# Nanobody variants against a bacterial DUF4298 domain-containing protein

Target sequence: MKATLTIEEFPIIRDALKREMALLEAKLQLIKEEVNGFEKRFNMSSSKFIQDFEQGILGDDQAFFEWWGLVRGAIKLEEKMSKIKAVLSS

Starting nanobody, numbered sequentially along the chain: QVQLQESGGGLVQAGGSLRLSCAVSGSIFRTYVIGWYRQAPGKQREFVASIRDDGNTNYRDSVKGRFTISRDNAKNTVYLQMNSLKPEDTAVYYCNAHKIGGSITAPPEDYWGQGTQVTVSS

Here is the predicted structure of the unmutated complex.
Amino acid sequence: MKATLTIEEFPIIRDALKREMALLEAKLQLIKEEVNGFEKRFNMSSSKFIQDFEQGILGDDQAFFEWWGLVRGAIKLEEKMSKIKAVLSS
Amino acid sequence: QVQLQESGGGLVQAGGSLRLSCAVSGSIFRTYVIGWYRQAPGKQREFVASIRDDGNTNYRDSVKGRFTISRDNAKNTVYLQMNSLKPEDTAVYYCNAHKIGGSITAPPEDYWGQGTQVTVSS
């Protein structure tokens, strides 16, 4: 048997989710700033970069591994944020 | 409507030169990064060179010093000048256009030409 949340606890959970969203947005912004540097350096959007890099098209520059990690991290952050937004709007 | 039309491929002896052209729809010429990729038989496609609207260029290390990408804004055309050609440069060369910026997670918006064959004999 699972415990059910009372009406009193619903605003606490919503506020916690809003705080988590704010932290994720700040983290994503920092990632976007670093990613913009790579996009300028290599004349490539990050969405094209991830596609081409994972297919082996670009070669093995060490900068590409750093860029790849940032892009994959951003994708995961945006997926988590999308789930939180869906909960908050329900 | 977006179109990319390559031309200038052919057969050339090792050490020779070719210039490839890519005619680009005016709707994307000024806002997209235009570049060249190549694919040899039985091998993966690989990046060759790209040029931005401000003239900034990028090259695969193996072609630096031999290949030059350039643009003619009046003709909406991008060129790849290939000098000191080697048999390993033999491939189908594709023109590509893609947009920089926007969402990290959205699929890339890019366009490809039909390709032009470059064959370098030994």

All structures here were modelled, and every verdict on binding came from computation, not measurement.

## CDR3 and the target helices

Variant 1 combined Thr57→Asn in CDR2 with Pro108→Asp in CDR3 and scored far below the starting nanobody, which remained the working design. Pro108 had rested against target Ser47 and Lys48, while Thr57 only grazed target Asn43. The variant could not be placed reliably, leaving its contacts and the cause of the drop unknown.

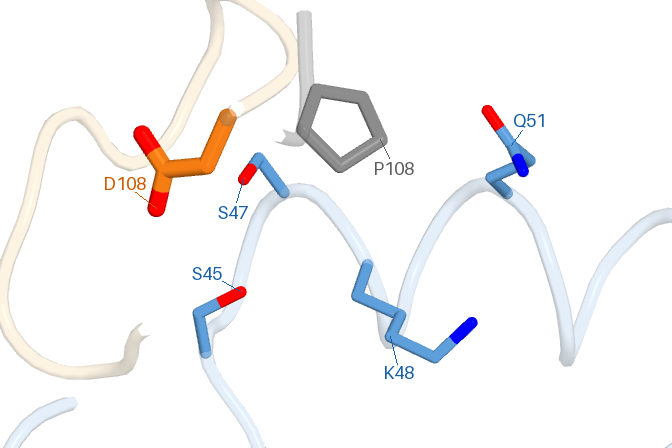
Pro108→Asp laid onto the earlier pose near target Ser47, Lys48 and Gln51, with the old side chain gray, the new one orange and target residues blue. These views use one predicted model apiece and draw its polar contacts as dashes; the text counts only contacts that most of the models share.

Variant 2, with His98→Tyr, Pro108→Leu and Asp110→His, was predicted to weaken binding greatly. All three original residues had met target Lys48, His98 and Pro108 by packing and Asp110 through a salt bridge. No dependable pose emerged. Removing the lysine's negative partner was a plausible cost, though inseparable from the other substitutions.

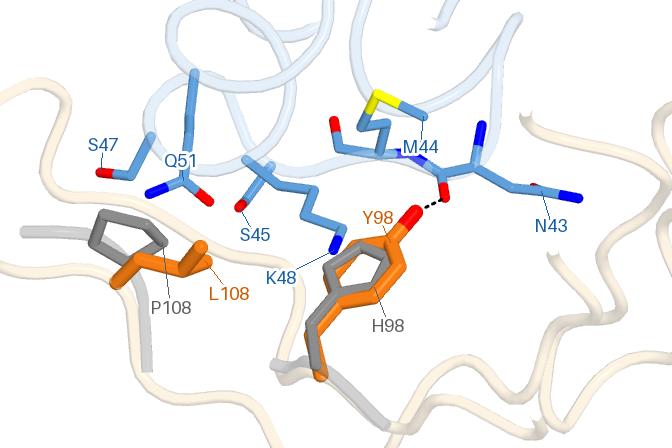
His98→Tyr and Pro108→Leu with target Met44, Ser47 and Lys48.

Variant 3 carried Thr105→Val and Pro108→Gly and was inferior by the score. Thr105 had packed against target Ile75 and Glu78 and hydrogen-bonded to the latter. Valine lacks the hydroxyl for that bond, and glycine loosens a loop that proline restrains, but the pose was too uncertain to support either explanation.

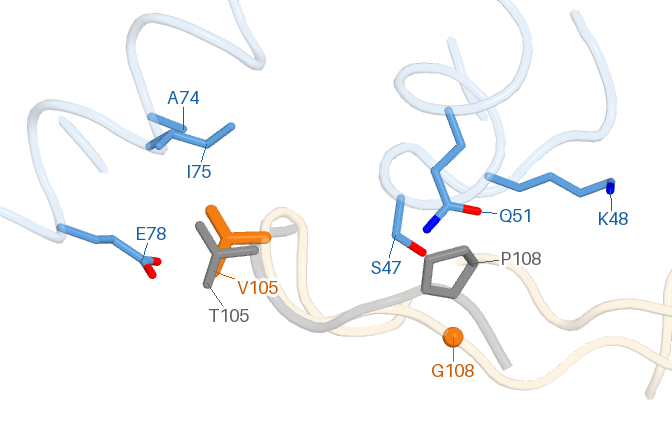
Thr105→Val and Pro108→Gly with target Ser47, Lys48, Ile75 and Glu78.

Variant 4, Thr105→Phe with Pro107→Thr, was predicted to strengthen binding and became the working design. Phe105 gave up the hydrogen bond to target Glu78 but spread across target Leu28, Ala74, Ile75 and Glu78. Binder Ile104 lost its packing against target Val35 and Ala74. Pro107 had only brushed target Ser47 and Thr107 made no lasting contact, so the ring's coverage of a largely nonpolar patch seemed the likelier benefit, although a change in loop shape could also have contributed.

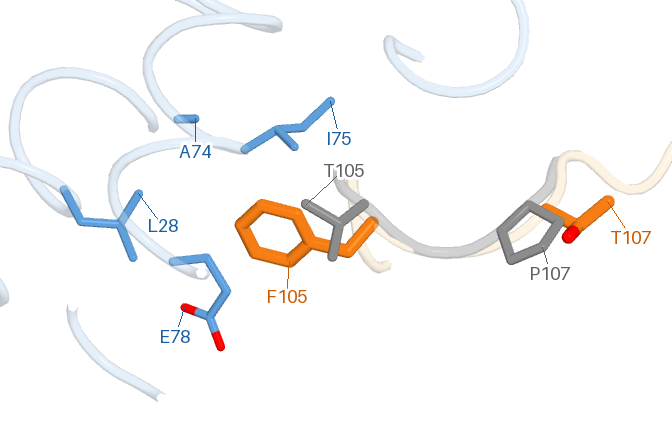
Thr105→Phe and Pro107→Thr with target Leu28, Ala74, Ile75 and Glu78.

## CDR2 and CDR3 around the target's Asn43 loop

Variant 5 introduced Asn56→Leu in CDR2 with Asn96→Gln and Ile100→Tyr in CDR3, and scored far below the working design. Leu56 kept a backbone hydrogen bond to target Asn43 but lost the side-chain one. Tyr100 lay against target Glu39 instead of Asn43, and position 96 stayed peripheral. Binder Ser50 gained a bond to target Asn43, yet Arg52 and His98 lost theirs to the target backbone, suggesting a disturbed polar network.

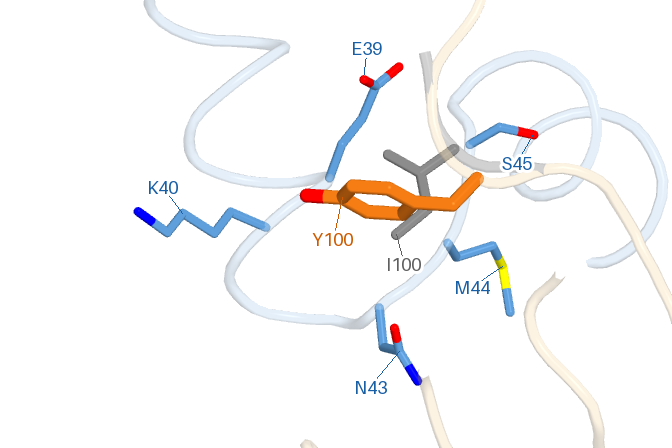
Ile100→Tyr with target Glu39, Asn43 and Met44.

Variant 6 paired Arg52→Glu with Asn56→Gln, both in CDR2, and was far inferior by the score. Arg52 had hydrogen-bonded to the backbone of target Lys40 and leaned on target Asn43, the partner of binder Asn56. The new pose was unreliable. Glutamate cannot donate arginine's hydrogen bond, which may have been part of the cost.

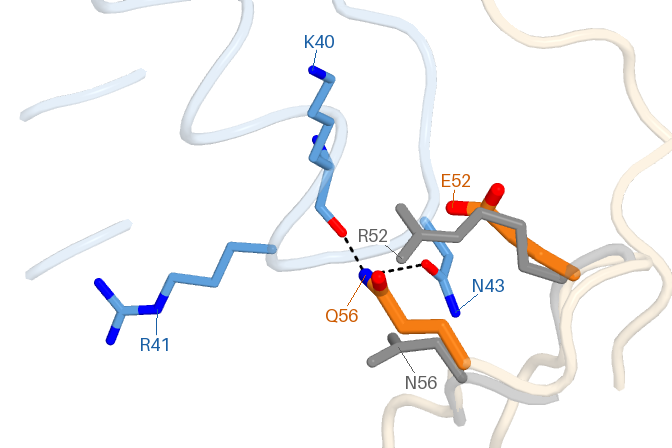
Arg52→Glu and Asn56→Gln with target Lys40, Arg41 and Asn43.

Variant 7 brought together Asn58→Phe in CDR2 with Ile100→Met and Pro108→Val in CDR3. It scored above the working design, and all three were carried forward. Phe58 gave up a hydrogen bond to the backbone of target Phe42 and packed against both Phe42 and Asn43. Met100 reached target Glu39 and Met44 as well as Asn43, while Val108 kept proline's contacts with target Ser47, Lys48 and Gln51. Broader packing may have outweighed the lost bonds, which included one from binder His98 to the target Asn43 backbone.

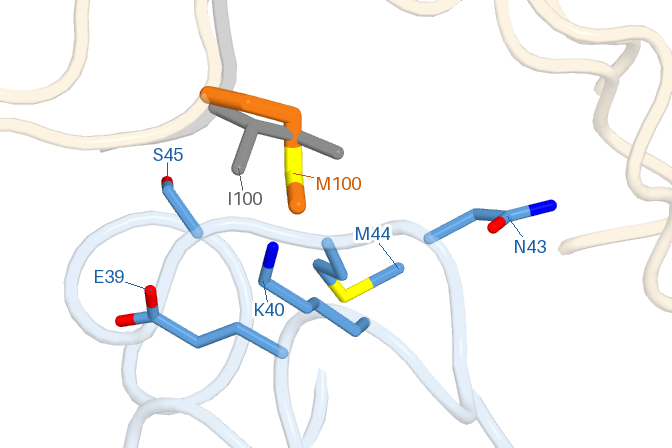
Ile100→Met with target Glu39, Asn43 and Met44.

## The target surface from Asn43 to Gln51

Variant 8, Asn96→Ala with Val108→Trp, was predicted to weaken binding. Trp108 held none of valine's contacts with target Ser47, Lys48 and Gln51, and Ala96 lost a faint touch on Lys48. Binder His98 shifted its hydrogen bond from the backbone of target Ser45 to that of Asn43. Despite new contacts from binder Ile104 and Ala106, the loop appeared unable to seat the bulky indole.

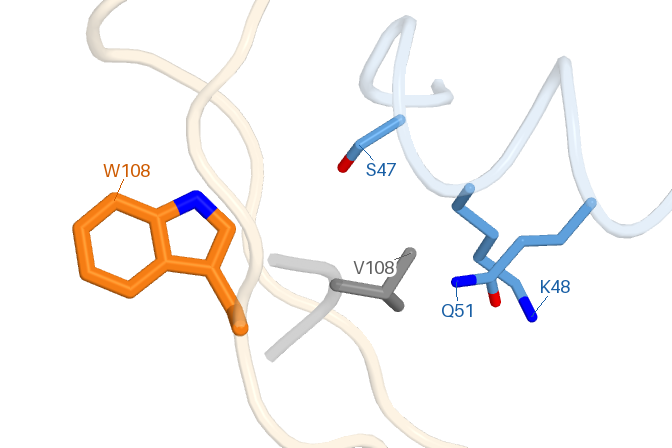
Val108→Trp with target Ser47, Lys48 and Gln51.

Variant 9 contained Arg52→Ile, Thr107→Asn and Val108→Ala and scored far below the working design. Ile52 still touched target Asn43 but could not bond to the target Lys40 backbone. Ala108 no longer reached target Gln51, and Asn107 stayed marginal. Either lost contact could have mattered, and new packing between binder Phe105 and target Lys32 did not compensate.

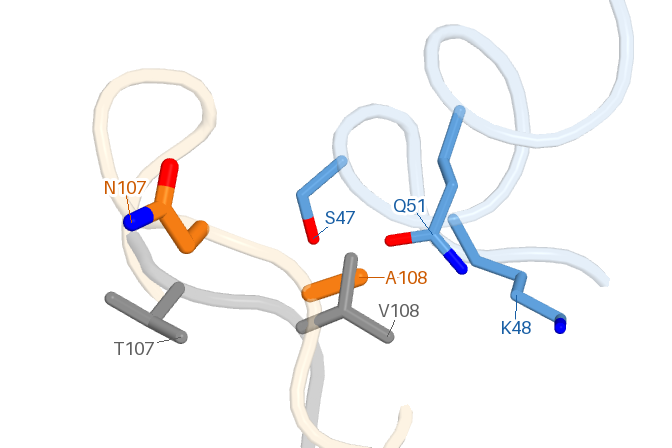
Val108→Ala and Thr107→Asn with target Ser47, Lys48 and Gln51.

For variant 10, Val33→Gln in CDR1 and Ile51→Tyr in CDR2, the prediction was much weaker binding. Val33 had sat against target Asn43, which Gln33 only skimmed, as did position 51 before and after. Binder Met100 also came away from target Glu39 and Asn43. The larger side chains may have upset the fit around this loop.

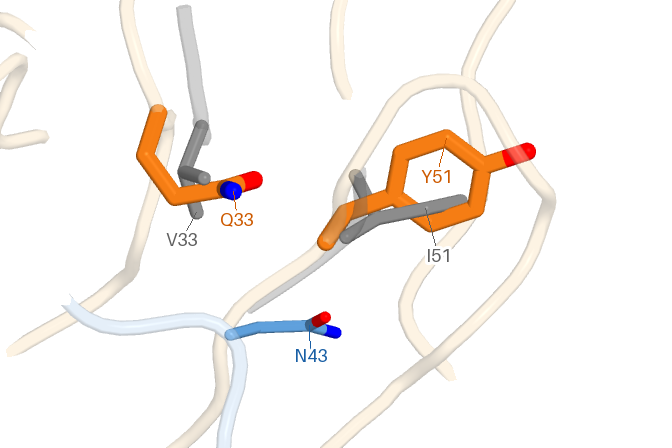
Val33→Gln and Ile51→Tyr with target Asn43.

Variant 11 made three CDR3 substitutions, Asn96→Phe, Gly101→Pro and Asp110→Arg, and was far inferior by the score. Asn96 and Gly101 had hardly met the target, whereas Asp110 had formed the salt bridge to target Lys48. The complex could not be modelled with confidence. A positive charge facing that lysine was a reasonable suspect, as was a loop distorted by proline.

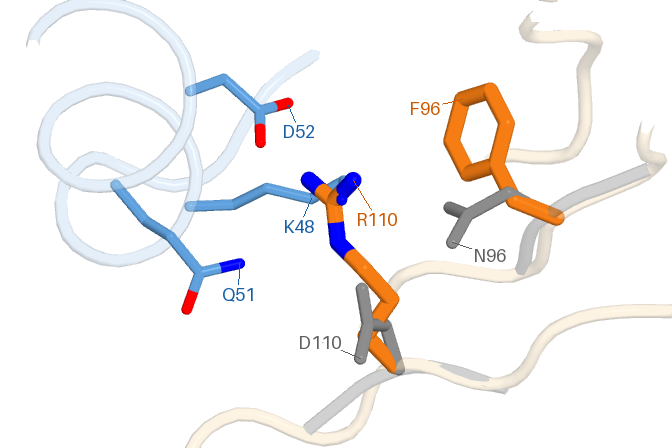
Asp110→Arg and Asn96→Phe laid onto the earlier pose, with target Lys48, Gln51 and Asp52.

## The base of CDR2 and the far end of CDR3

Variant 12, with Ile51→Pro, Phe105→Leu and Thr107→Asp, scored below the working design. Leu105 kept target Ile75 and Glu78 but not Ala74, and Asp107 remained at the fringe. Pro51 gained a backbone hydrogen bond to target Asn43, while binder Asn56 lost its own and Arg52 stopped packing there. The cost may have come from this CDR2 rearrangement, although the substitutions were not separated.

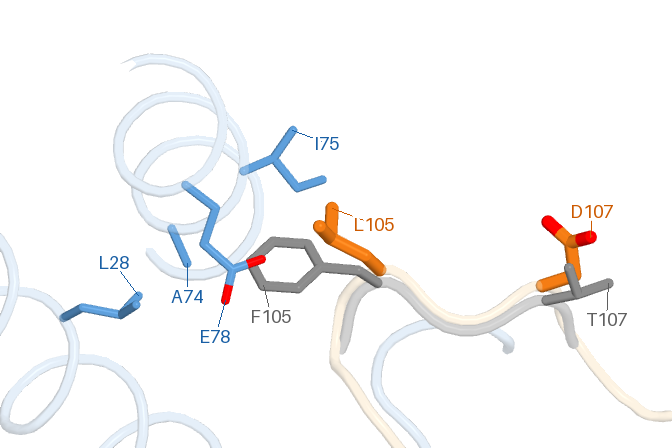
Phe105→Leu and Thr107→Asp with target Ala74, Ile75 and Glu78.

Variant 13, with Ser50→Asn and Asp110→Glu, was superior by the score and became the working design. Ser50 had scarcely reached target Phe42 and Asn43. The longer Asn50, whose amide can both donate and accept hydrogen bonds, bonded to the backbone of both and to the Asn43 side chain. Glu110 kept the salt bridge to target Lys48, packed against it and added a hydrogen bond to target Gln51. Binder Ala106 also gained a backbone bond to target Ser47. Extra reach with polarity preserved seemed to explain the gain.

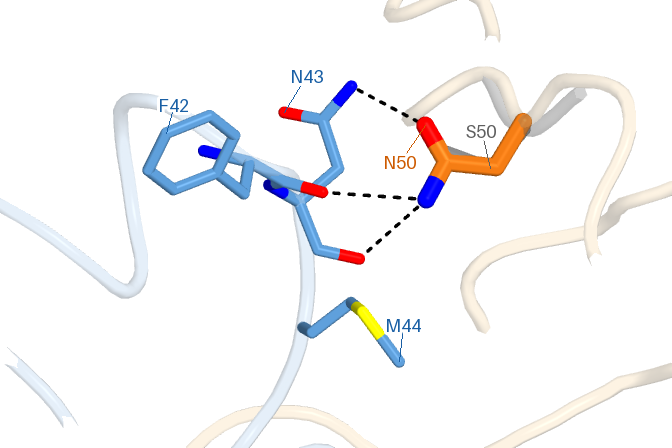
Ser50→Asn with target Phe42, Asn43 and Met44.

Variant 14 combined the reversions Asn50→Ser and Phe105→Thr with Val108→Ala and was predicted to weaken binding. Ser50 lost asparagine's hydrogen bonds, Thr105 regained its bond to target Glu78 but packed only against Ile75, and Ala108 fell short of target Gln51. Binder Ile104 picked up target Val35, Val71 and Ala74, apparently too little to offset these losses.

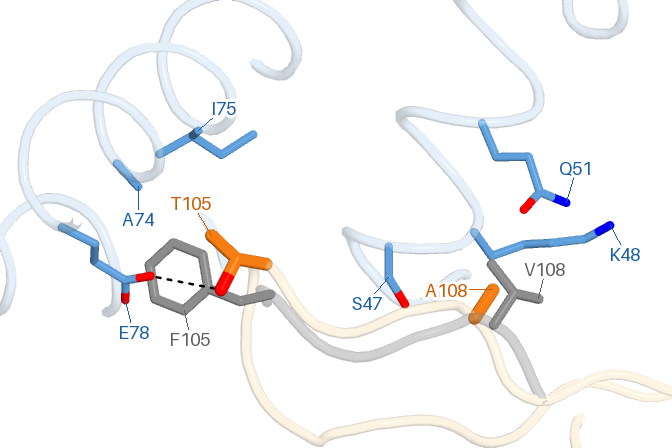
Val108→Ala and Phe105→Thr with target Ser47, Gln51, Ile75 and Glu78.

## Both sides of the target's Asn43 loop

Variant 15, Arg52→Met with His98→Trp, scored far below the working design. Met52 still lay against target Asn43, and Trp98 added Asn43 to histidine's contacts with target Met44 and Lys48. However, the hydrogen bonds to the backbone of target Lys40 and Ser45 disappeared, as did some packing by binder Val33 and Glu110. Nonpolar bulk appeared to be a poor replacement for these polar anchors.

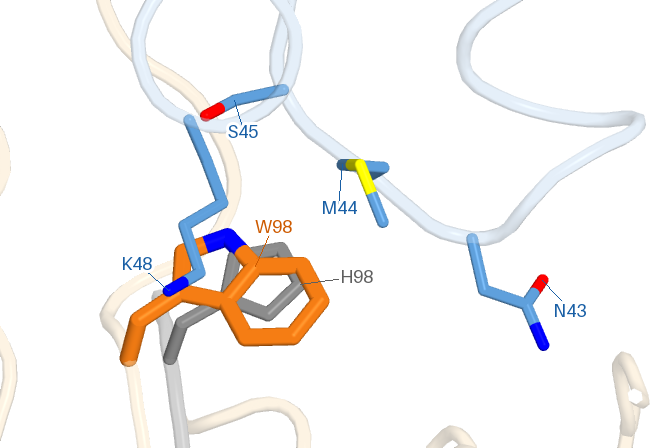
His98→Trp with target Asn43, Met44, Ser45 and Lys48.

Variant 16, Asn56→Gly with Met100→Ile, scored about level with the working design and was not adopted. Gly56 kept the backbone hydrogen bond to target Asn43, which needs no side chain. Ile100 held target Met44 and exchanged Glu39 and Asn43 for Ser45. This suggested that methionine had not been essential to the gain in variant 7.

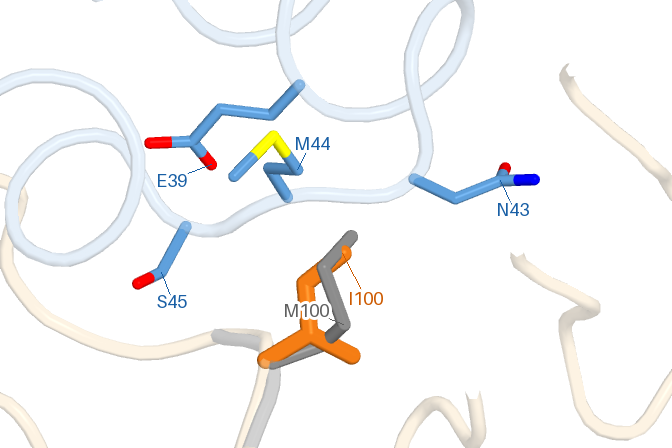
Met100→Ile with target Glu39, Asn43, Met44 and Ser45.

## CDR3 at target Ser47 and Ile75

In variant 17, Ala106→Ser and Val108→Ala left predicted binding essentially unchanged, and neither was kept. Ser106 lost the backbone bond to target Ser47, and Ala108 retained target Ser47 and Lys48 without Gln51. Binder Phe105 gained target Leu28. Tolerance of alanine here pointed to the other substitutions as the likelier causes of the drops in variants 9 and 14.

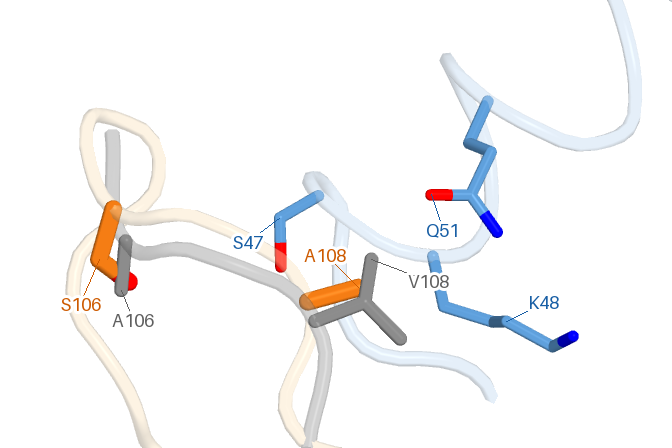
Val108→Ala and Ala106→Ser with target Ser47, Lys48 and Gln51.

Variant 18 carried Phe105→His and Glu110→Asp and was comparable by the score, so the working design stood. His105 packed only against target Ile75 but hydrogen-bonded to Glu78, perhaps a fair trade. Asp110 kept just the salt bridge to target Lys48. Glutamate's extra contacts thus looked dispensable, indirectly favoring Asn50 as the main contributor in variant 13.

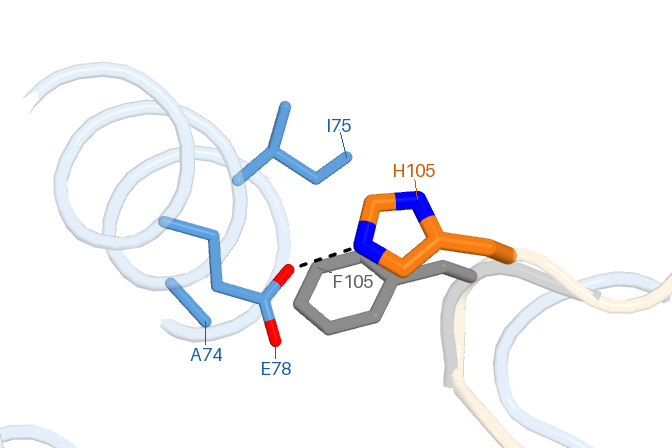
Phe105→His with target Ala74, Ile75 and Glu78.

Variant 19, with Phe105→Leu, Thr107→Val and Val108→Ile, scored about the same as the working design and did not replace it. Leu105 retained only target Ile75, Val107 had no stable partner, and Ile108 reproduced valine's contacts. Binder Ile104 moved from target Ser46 to Val35 and Val71, possibly making up for the missing ring. Leucine alone therefore seemed unlikely to explain variant 12.

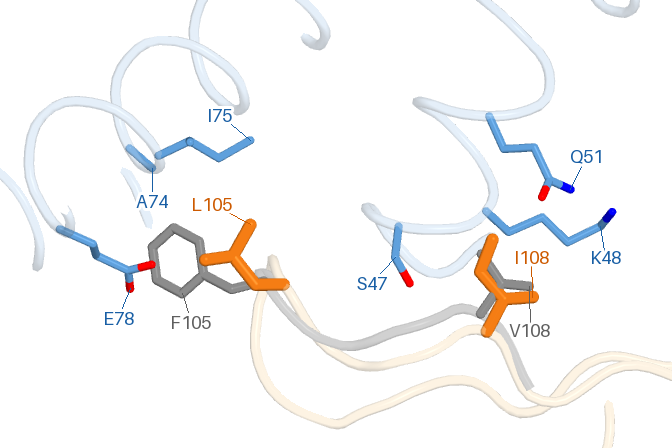
Val108→Ile and Phe105→Leu with target Ser47, Lys48, Gln51 and Ile75.

## The whole interface

The best design overall was variant 13: QVQLQESGGGLVQAGGSLRLSCAVSGSIFRTYVIGWYRQAPGKQREFVANIRDDGNTFYRDSVKGRFTISRDNAKNTVYLQMNSLKPEDTAVYYCNAHKMGGSIFATVEEYWGQGTQVTVSS

It carried Ser50→Asn, Asn58→Phe, Ile100→Met, Thr105→Phe, Pro107→Thr, Pro108→Val and Asp110→Glu. It scored far above the starting nanobody, and its interface was modelled with confidence.

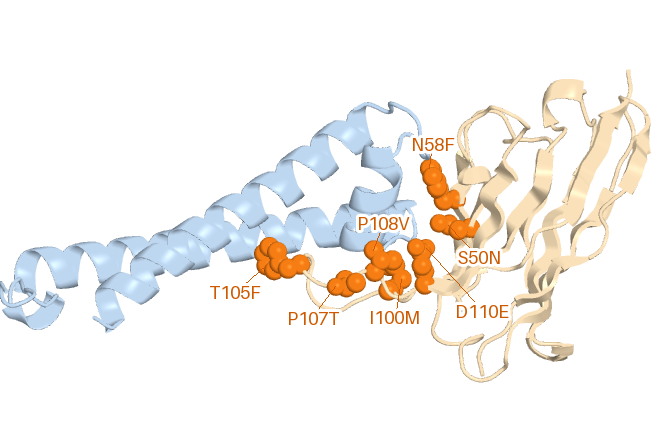
The final complex, with the target pale blue, the binder pale orange and side chains that differ from the start as orange spheres.

The predictions favored a binder that offered hydrogen bonds to the target backbone from Lys40 to Ser45, through Asn50, Arg52 and His98. Nonpolar packing surrounded those bonds: a compact Val33 against target Asn43, an aromatic Phe58 against target Phe42 and Phe64, and methionine or isoleucine at 100 against target Met44. Framework residues Tyr37, Gln44 and Phe47 engaged the target stretch from Lys48 to Leu58 and were never varied.

Further along CDR3, the predictions favored an acidic residue at 110 facing target Lys48 and a modest nonpolar side chain at 108, whether valine, alanine or isoleucine. Position 105 was suited to a side chain that covered target Ile75, with histidine and leucine variants matching phenylalanine.

Because substitutions always came in groups, the cautions remained inferences. The predictions argued against replacing Arg52, enlarging Val33 or His98, removing the negative charge at 110, and placing a bulky aromatic at 100 or 108.